The starting design is a 112-residue nanobody modelled against a hemerythrin HHE cation binding domain-containing protein from Sphingomonas palmae.

Target sequence: MHDDHDRVHSLVAALRDQLGSDGPACAVTFARLRWSLTSDLLRHMALERLLLSRLQNTRDLRERCDQDERTFREHVARWPACAMQTRWHEYRSEFTAVLRLIEARLQFEQARRLTAAAPVGEVQRRSA

Starting nanobody: EVQLVESGGGLVQAGGSLRLSCVASGIDLEFSNLAWYRQPPGNERDWVATILVGITSYADSVKGRFTVSRDNAKNTLYLQMNSLEPEDTATYYCWDYENDIWGQGTLVTVSS

A model of the two together, with the target as the first chain:
């Protein structure tokens, strides 16, 4: 979990560095980073969804996770390589917002872990 | 301070249409991750639609009938609801994901 966060944060930072005003700084590097982000993030979200499904009273948390995944998957579907090359400024604006979404998601997950230091099972054990 | 104010709800017959508005202040709507939710009477809130820049997504129950859109000049989010069914009866809320701010809601009642 923490290793996934660090890796995704590093990918986001590297992708931000690639976003030039008229194109990526290096097209090959940008393509590789995009593939890595997509793979790592979708894997991370699938794991998060699985972990939340095993805990009680996580409906709102699962819904927030589902919202982020829906938005990210739709973004990926909208922007095959030919579309982003043709409409770079539109893509860059949208991808910048998506990167903010991902960062906010990771911060939310980190804060939740601190706030939910007593997960449902531990709370029940303590209450009982 | 971020505020969201919904309006446009009311009573409509099944098969009818309504357009809901959510006026935002304190944020730039163009780059905000915003959603419409609804709470049917006696039930929990259910997701309806999400918009982020040009990205839109819809719950399966409303696809093809509802359209989310944004007017950046008015800083307003819209939900166009067509072919309304009694099951669409709910209080509709707009939500700012990043600030975790909800509007007060606007009631939609669809009569059979």
């Amino acid at each position: 979990m923490h290793d996934d966060h660090d890796r995704v944060h590093s990918l986001v930072a590297a992708l931000r560095d690639q976003l030039g005003s008229d194109g990526p700084a290096c097209a090959v590097t940008f393509a590789r980073l995009r593939w890595s982000l997509t793979s790592d993030l979708l894997r991370h979200m699938a794991l998060e969804r699985l972990l939340l499904s095993r805990l009680q009273n996580t409906r709102d948390l699962r819904e927030r996770c589902d919202q982020d995944e829906r938005t990210f998957r739709e973004h990926v579907a909208r922007w095959p390589a030919c579309a982003m090359q043709t409409r770079w400024h539109e893509y860059r604006s949208e991808f910048t917002a998506v990167l903010r979404l991902i960062e906010a998601r990771l911060q939310f997950e980190q804060a939740r872990r601190l706030t939910a230091a007593a997960p449902v099972g531990e709370v029940q054990r303590r209450s009982a | 301070e971020v505020q969201l104010v919904e309006s446009g709800g009311g009573l409509v017959q099944a098969g009818g249409s309504l357009r809901l508005s959510c006026v935002a202040s304190g944020i730039d709507l163009e780059f905000s991750n915003l959603a419409w939710y609804r709470q049917p009477p006696g039930n929990e809130r259910d997701w309806v639609a999400t918009i982020l820049v040009g990205i839109t997504s819809y719950a399966d129950s409303v696809k093809g009938r509802f359209t989310v859109s944004r007017d950046n000049a008015k800083n307003t989010l819209y939900l166009q609801m067509n072919s309304l069914e009694p099951e669409d009866t709910a209080t509709y809320y707009c939500w700012d994901y990043e600030n975790d701010i909800w509007g007060q809601g606007t009631l939609v009642t669809v009569s059979s």

Residues are numbered sequentially along each chain, without an antibody numbering scheme. The nanobody lies across a helical, highly charged surface. Its framework residues E44, R45, Y37 and W47 meet the target stretch from R59 to R70. In CDR2, L52 and I55 rest between the target helix carrying T71 and H75 and the one carrying E94 to L101. CDR3 reaches target R64, D68 and R100.

Every structure and verdict here comes from computation, and no affinity has been measured. All replacements are in the nanobody, and each mutant is compared with the parent, meaning the best design so far.

## Mutant 1: positions 31 and 98

Q: In CDR1, the backbone of F31 hydrogen-bonds to target R100, with which CDR3's E98 also forms a salt bridge. What happens with F31->Y and E98->D?

A: The pair is strongly disfavored by the calculation. The mutant cannot be placed reliably on the target, so there are no contacts to show whether the added hydroxyl or the shorter acid matters more.

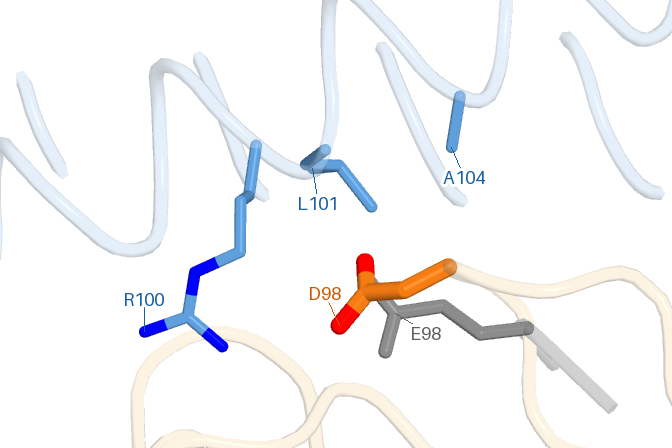
E98->D beside target R100, L101 and A104, with the old side chain gray, the new one orange and target residues blue. The close-ups each come from a single predicted structure, whose polar contacts are dashed; the discussion ignores those that don't recur across predictions.

## Mutant 2: positions 53 and 98

Q: V53 in CDR2 lies against target E94, and E98 pairs with target R100. How do V53->F and E98->Q fare?

A: They are predicted to weaken binding greatly, and no dependable pose emerges. One adds bulk and the other removes a charge, but their effects cannot be separated.

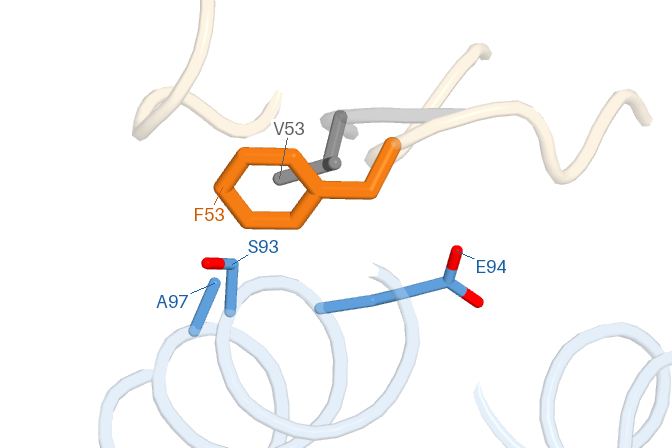
V53->F near target S93, E94 and A97.

## Mutant 3: positions 54 and 56

Q: The backbone of G54 hydrogen-bonds to target R78, while T56 only grazes target E74. What do G54->T and T56->V do to this loop?

A: The mutant ranks lower, and its placement is uncertain. Branched threonine might restrict a turn that glycine makes easily, though the loss of the hydroxyl at 56 could also matter.

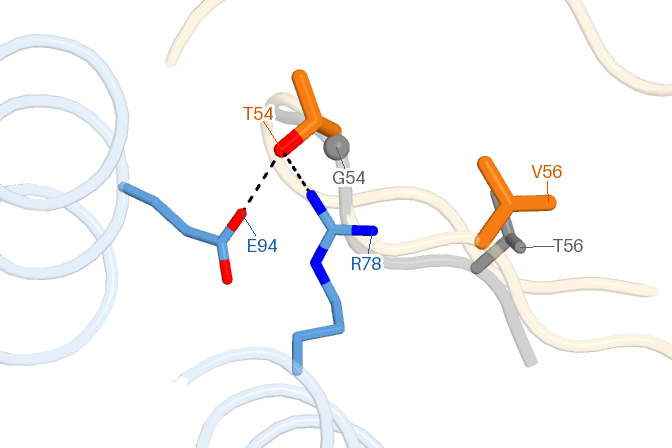
G54->T and T56->V with target R78 and E94.

## Mutant 4: positions 55 and 57

Q: I55 nestles among target T71, E74, H75 and E94, and S57 brushes target R70. What follows from I55->V and S57->L?

A: The modelled interaction gets much weaker, with no trustworthy pose. Valine may underfill isoleucine's niche, or leucine may suit its charged surroundings poorly. The starting design remains the parent.

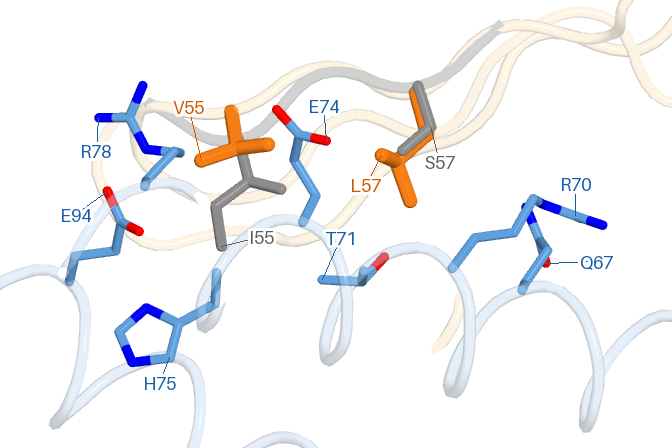
I55->V and S57->L, laid onto the parent's pose, near target R70, T71, E74, H75 and E94.

## Mutant 5: positions 54 and 97

Q: G54 has its backbone bond to target R78. In CDR3, Y97 leans on target R64 and D68 and hydrogen-bonds to both, reaching R64 through a backbone bond. What about G54->N with Y97->R?

A: The calculation strongly favors this mutant, and it becomes the parent. R97 forms a salt bridge with target D68, while N54 only skims target R78, E90 and E94. The new charge pair is the likeliest reason, although both replacements arrive together. The gain comes despite R97 sitting near the positive target residues R64 and R105, and despite binder D100 losing its salt bridge to R64.

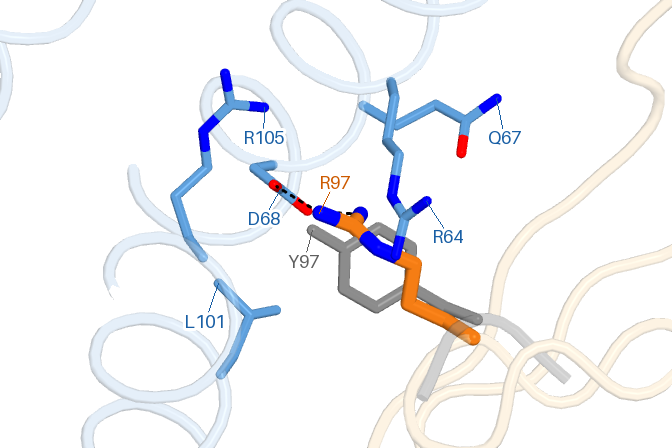
Y97->R among target R64, Q67, D68, L101 and R105.

## Mutant 6: position 33

Q: N33 in CDR1 makes only slight contact with target L101. Does the nonpolar replacement N33->V change anything?

A: The ranking is essentially unchanged, and the parent stays. Valine is just as loosely associated with L101, so its hydrophobic surface apparently goes unused.

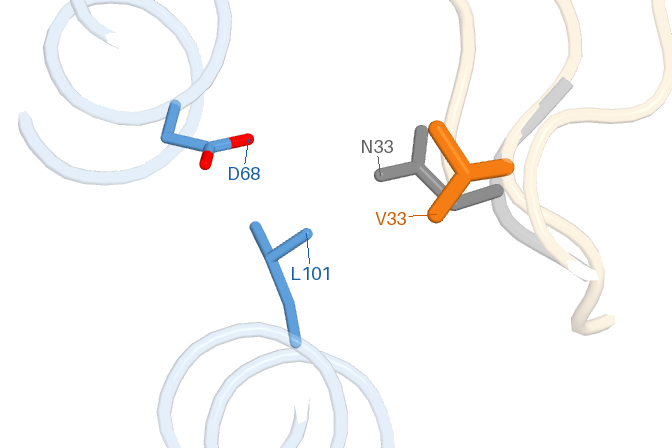
N33->V near target D68 and L101.

## Mutant 7: positions 56 and 98

Q: T56 sits at the fringe of target E74, and E98 still pairs with target R100. What is the effect of T56->D and E98->D?

A: Predicted binding weakens. D98 keeps the salt bridge and D56 still just reaches E74, so the contacts explain little. An acid placed near that glutamate may be unwelcome, but the shorter side chain at 98 could contribute too.

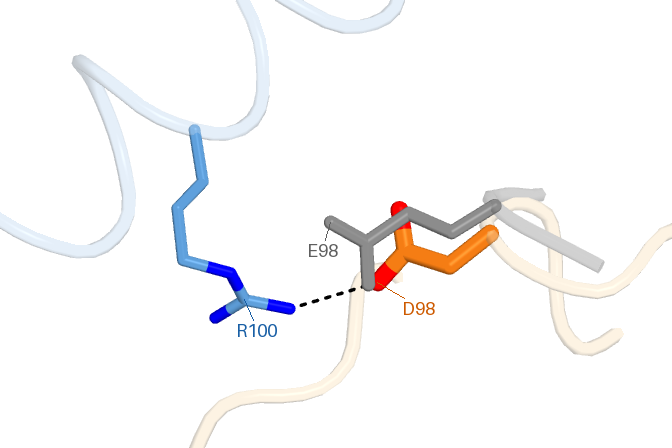
E98->D with target R100.

## Mutant 8: positions 52 and 55

Q: L52 fits against target T71, A97, V98 and L101, and I55 against target T71, E74, H75 and E94. How does L52->K with I55->L compare?

A: It ranks far lower, and the model finds no convincing way to seat it. Lysine would bring a charge into a largely nonpolar patch, a plausible penalty, while leucine changes the shape presented next door.

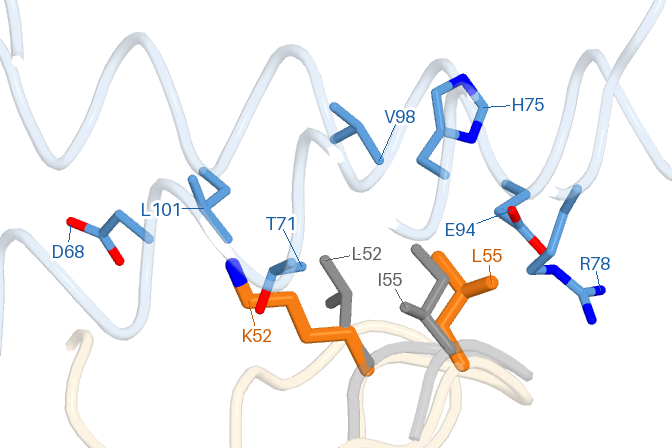
L52->K and I55->L, laid onto the parent's pose, near target T71, H75, E94, V98 and L101.

## Mutant 9: position 31

Q: F31 holds target R100 through a backbone hydrogen bond. What does F31->M do?

A: The modelled interaction stays about level, and the parent is kept. M31 makes the same bond, which suggests that this contact does not need an aromatic ring.

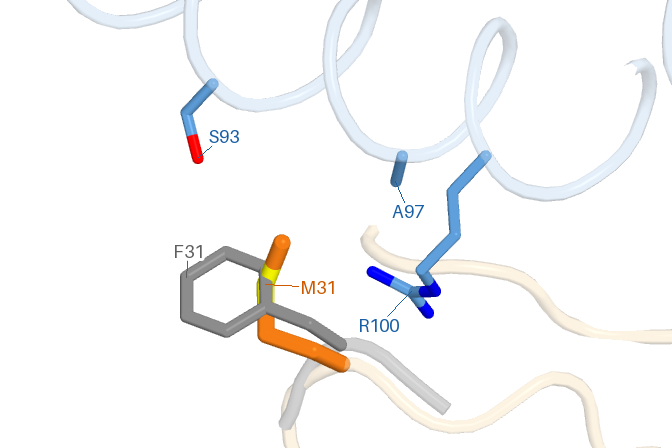
F31->M beside target S93, A97 and R100.

## Mutant 10: positions 55 and 56

Q: I55 occupies its niche by target T71, E74, H75 and E94, with T56 at the edge of E74. What comes of I55->F and T56->R?

A: This mutant is disfavored by the calculation. The pose shifts: F55 lies on target E74 and R78, and R56 finds no lasting partner. L52 loses target T71 and V98, and Y37 loses its hydrogen bond to target Q67. The ring may be too large for the niche, though it is not tested alone.

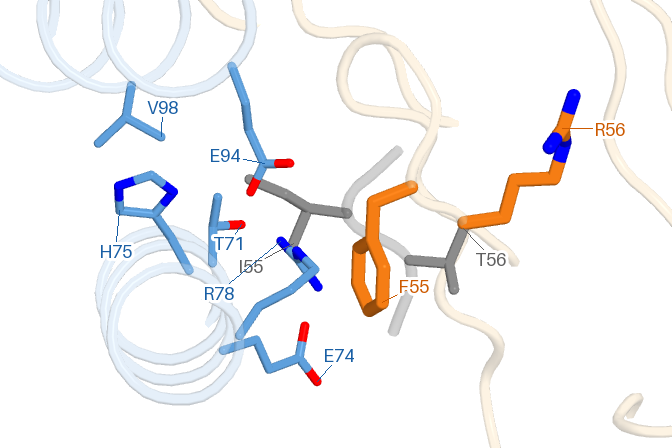
I55->F and T56->R near target T71, E74, H75, R78, E94 and V98.

## Mutant 11: position 98

Q: E98 makes a salt bridge with target R100. How does the shorter, neutral side chain of E98->N perform?

A: It is predicted to strengthen binding and is carried forward. N98 settles against target A104, and neighboring R97 gains a hydrogen bond to target Q67 and a backbone bond to R64 while moving clear of target R105. Better seating of CDR3 seems to outweigh the lost salt bridge.

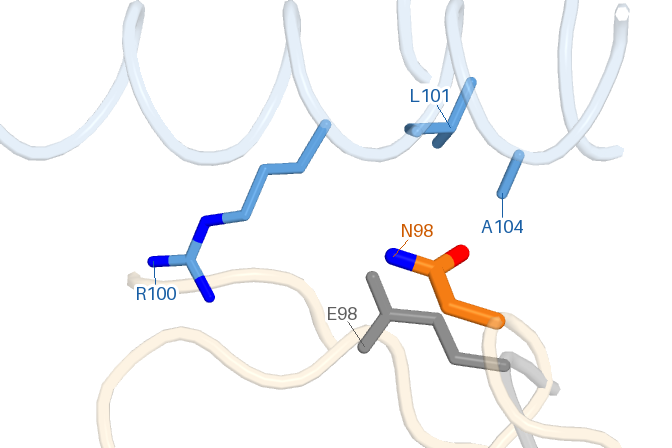
E98->N with target R100, L101 and A104.

## Mutant 12: position 33

Q: In this parent, N33 lightly touches target D68 and L101. What happens with N33->S?

A: The calculation sees little difference, so asparagine stays. Serine still grazes L101. R97 loses its hydrogen bonds to target R64 and Q67, perhaps offset by F31 meeting target A97 and W47 making a backbone bond to target E63.

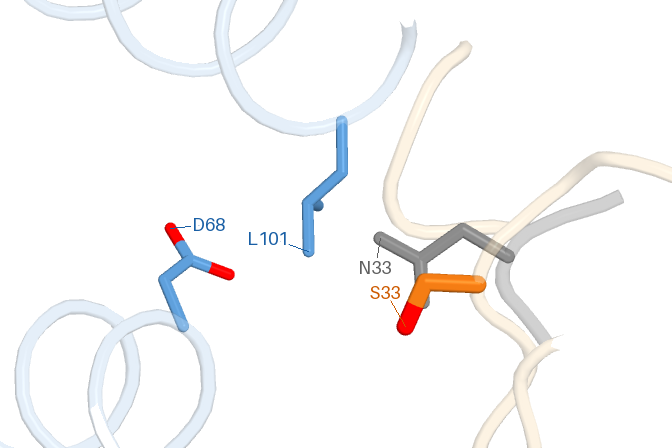
N33->S near target D68 and L101.

## Mutant 13: positions 54 and 57

Q: N54 hovers by target R78, E90 and E94, and S57 just reaches target R70. What do N54->R and S57->N bring?

A: The modelled interaction gets stronger, making this the new parent. R54 lies along target E90 and forms a salt bridge with it. N57 rests on target R70 and hydrogen-bonds to E74, and I55 adds contact with target R78. Longer polar side chains appear to reach partners that were barely engaged, and either replacement or both may be responsible.

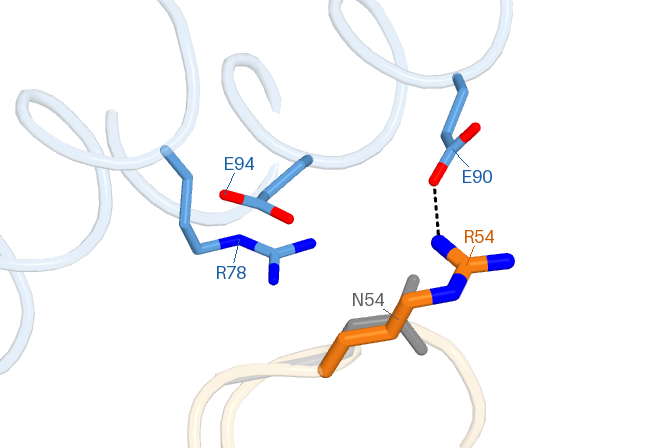
N54->R among target R78, E90 and E94.

## Mutant 14: positions 31 and 98

Q: F31 now rests on target S93, and N98 on target A104. How do F31->N and N98->I fare?

A: Together they rank much lower. N31 makes only glancing contacts, and I98 lies against target R100 instead of A104. R97 is again close to target R105, and N57 loses its bond to target E74. The effects seem to spread across the interface, with neither replacement singled out.

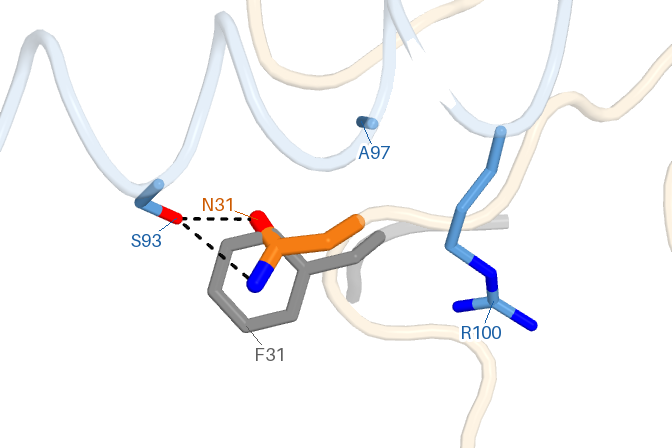
F31->N beside target S93, A97 and R100.

## Mutant 15: positions 33 and 98

Q: N33 now sits against target L101, while N98 contacts target A104. What is the result of N33->H and N98->G?

A: A large drop in binding is predicted. H33 keeps the L101 contact, but G98 has no steady hold on the target. Once more R97 nears target R105 and N57 lets go of target E74. Glycine may leave CDR3 less well anchored, although the bulkier histidine could share the blame.

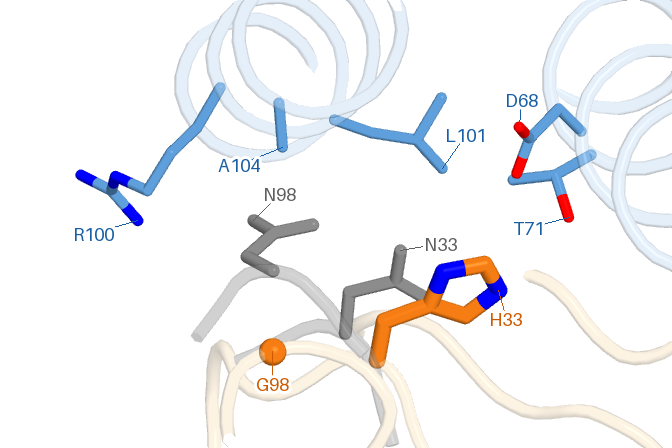
N33->H and N98->G near target D68, R100, L101 and A104.

## Mutant 16: position 33

Q: With N33 resting on target L101, what does N33->S do in this parent?

A: This time it ranks lower. Serine scarcely reaches L101, R97 loses its hydrogen bonds to target R64 and Q67, and T50 leaves Q67. The same replacement probably costs more here because asparagine now has a fuller contact to give up.

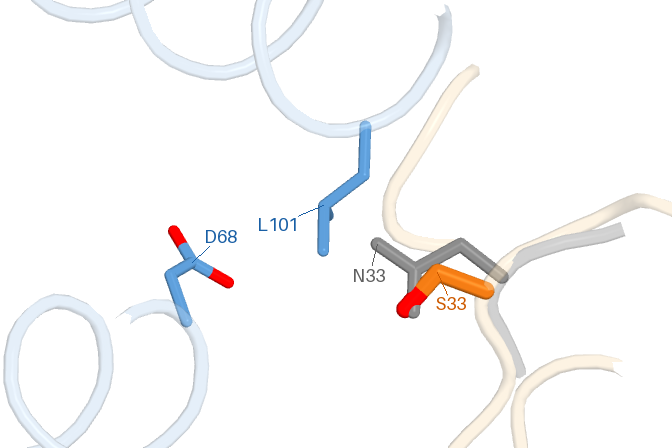
N33->S with target D68 and L101.

## Mutant 17: position 97

Q: R97 pairs with target D68, hydrogen-bonds to target Q67, and has a backbone bond to target R64 despite their like charges. What happens when R97->Y restores the original residue?

A: The modelled interaction becomes far weaker. Tyrosine only brushes R64 and D68, while N98 loses target A104 and T50 loses target Q67. This lone replacement shows how much the design relies on arginine here, probably through the D68 salt bridge and the bonds around it.

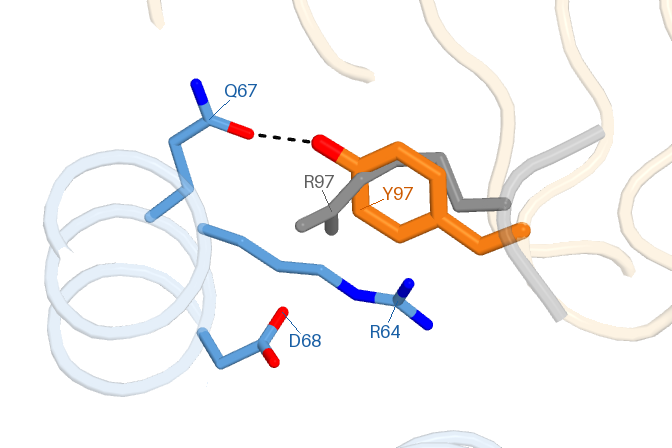
R97->Y among target R64, Q67 and D68.

## The design overall

The best design is mutant 13, which carries G54->R, S57->N, Y97->R and E98->N relative to the start. It ranks far higher than the starting nanobody, and its interface is predicted with confidence.

Final nanobody: EVQLVESGGGLVQAGGSLRLSCVASGIDLEFSNLAWYRQPPGNERDWVATILVRITNYADSVKGRFTVSRDNAKNTLYLQMNSLEPEDTATYYCWDRNNDIWGQGTLVTVSS

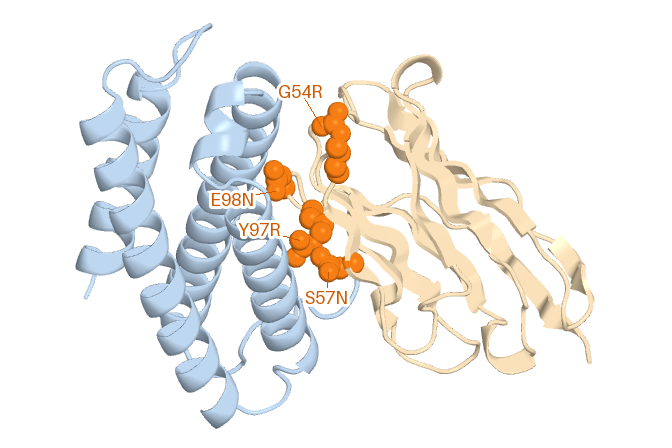
The whole final complex, with the target pale blue, the binder pale orange and side chains that differ from the start as orange spheres.

## What this target wants

The predictions favor arginine at binder position 97, facing target D68, and asparagine at 98, against target A104. Each is supported by a single replacement. In CDR2, they favor arginine at 54 for target E90 together with asparagine at 57 for target R70 and E74.

These polar contacts flank an aliphatic core: L52 on target T71, A97 and V98, V53 on target E94, and I55 beside target H75. Every mutant that alters this core ranks lower, though always with a second replacement present. The framework completes the interface, with E44 and D46 pairing with target R59, and Y37 and W47 meeting target Q67.

CDR1 has some latitude, accepting methionine at 31 and valine at 33 in an earlier parent. In the final design, the predictions argue against serine at 33 and tyrosine at 97. More tentatively, they discourage a charge at 52, reshaping I55, and isoleucine or glycine at 98.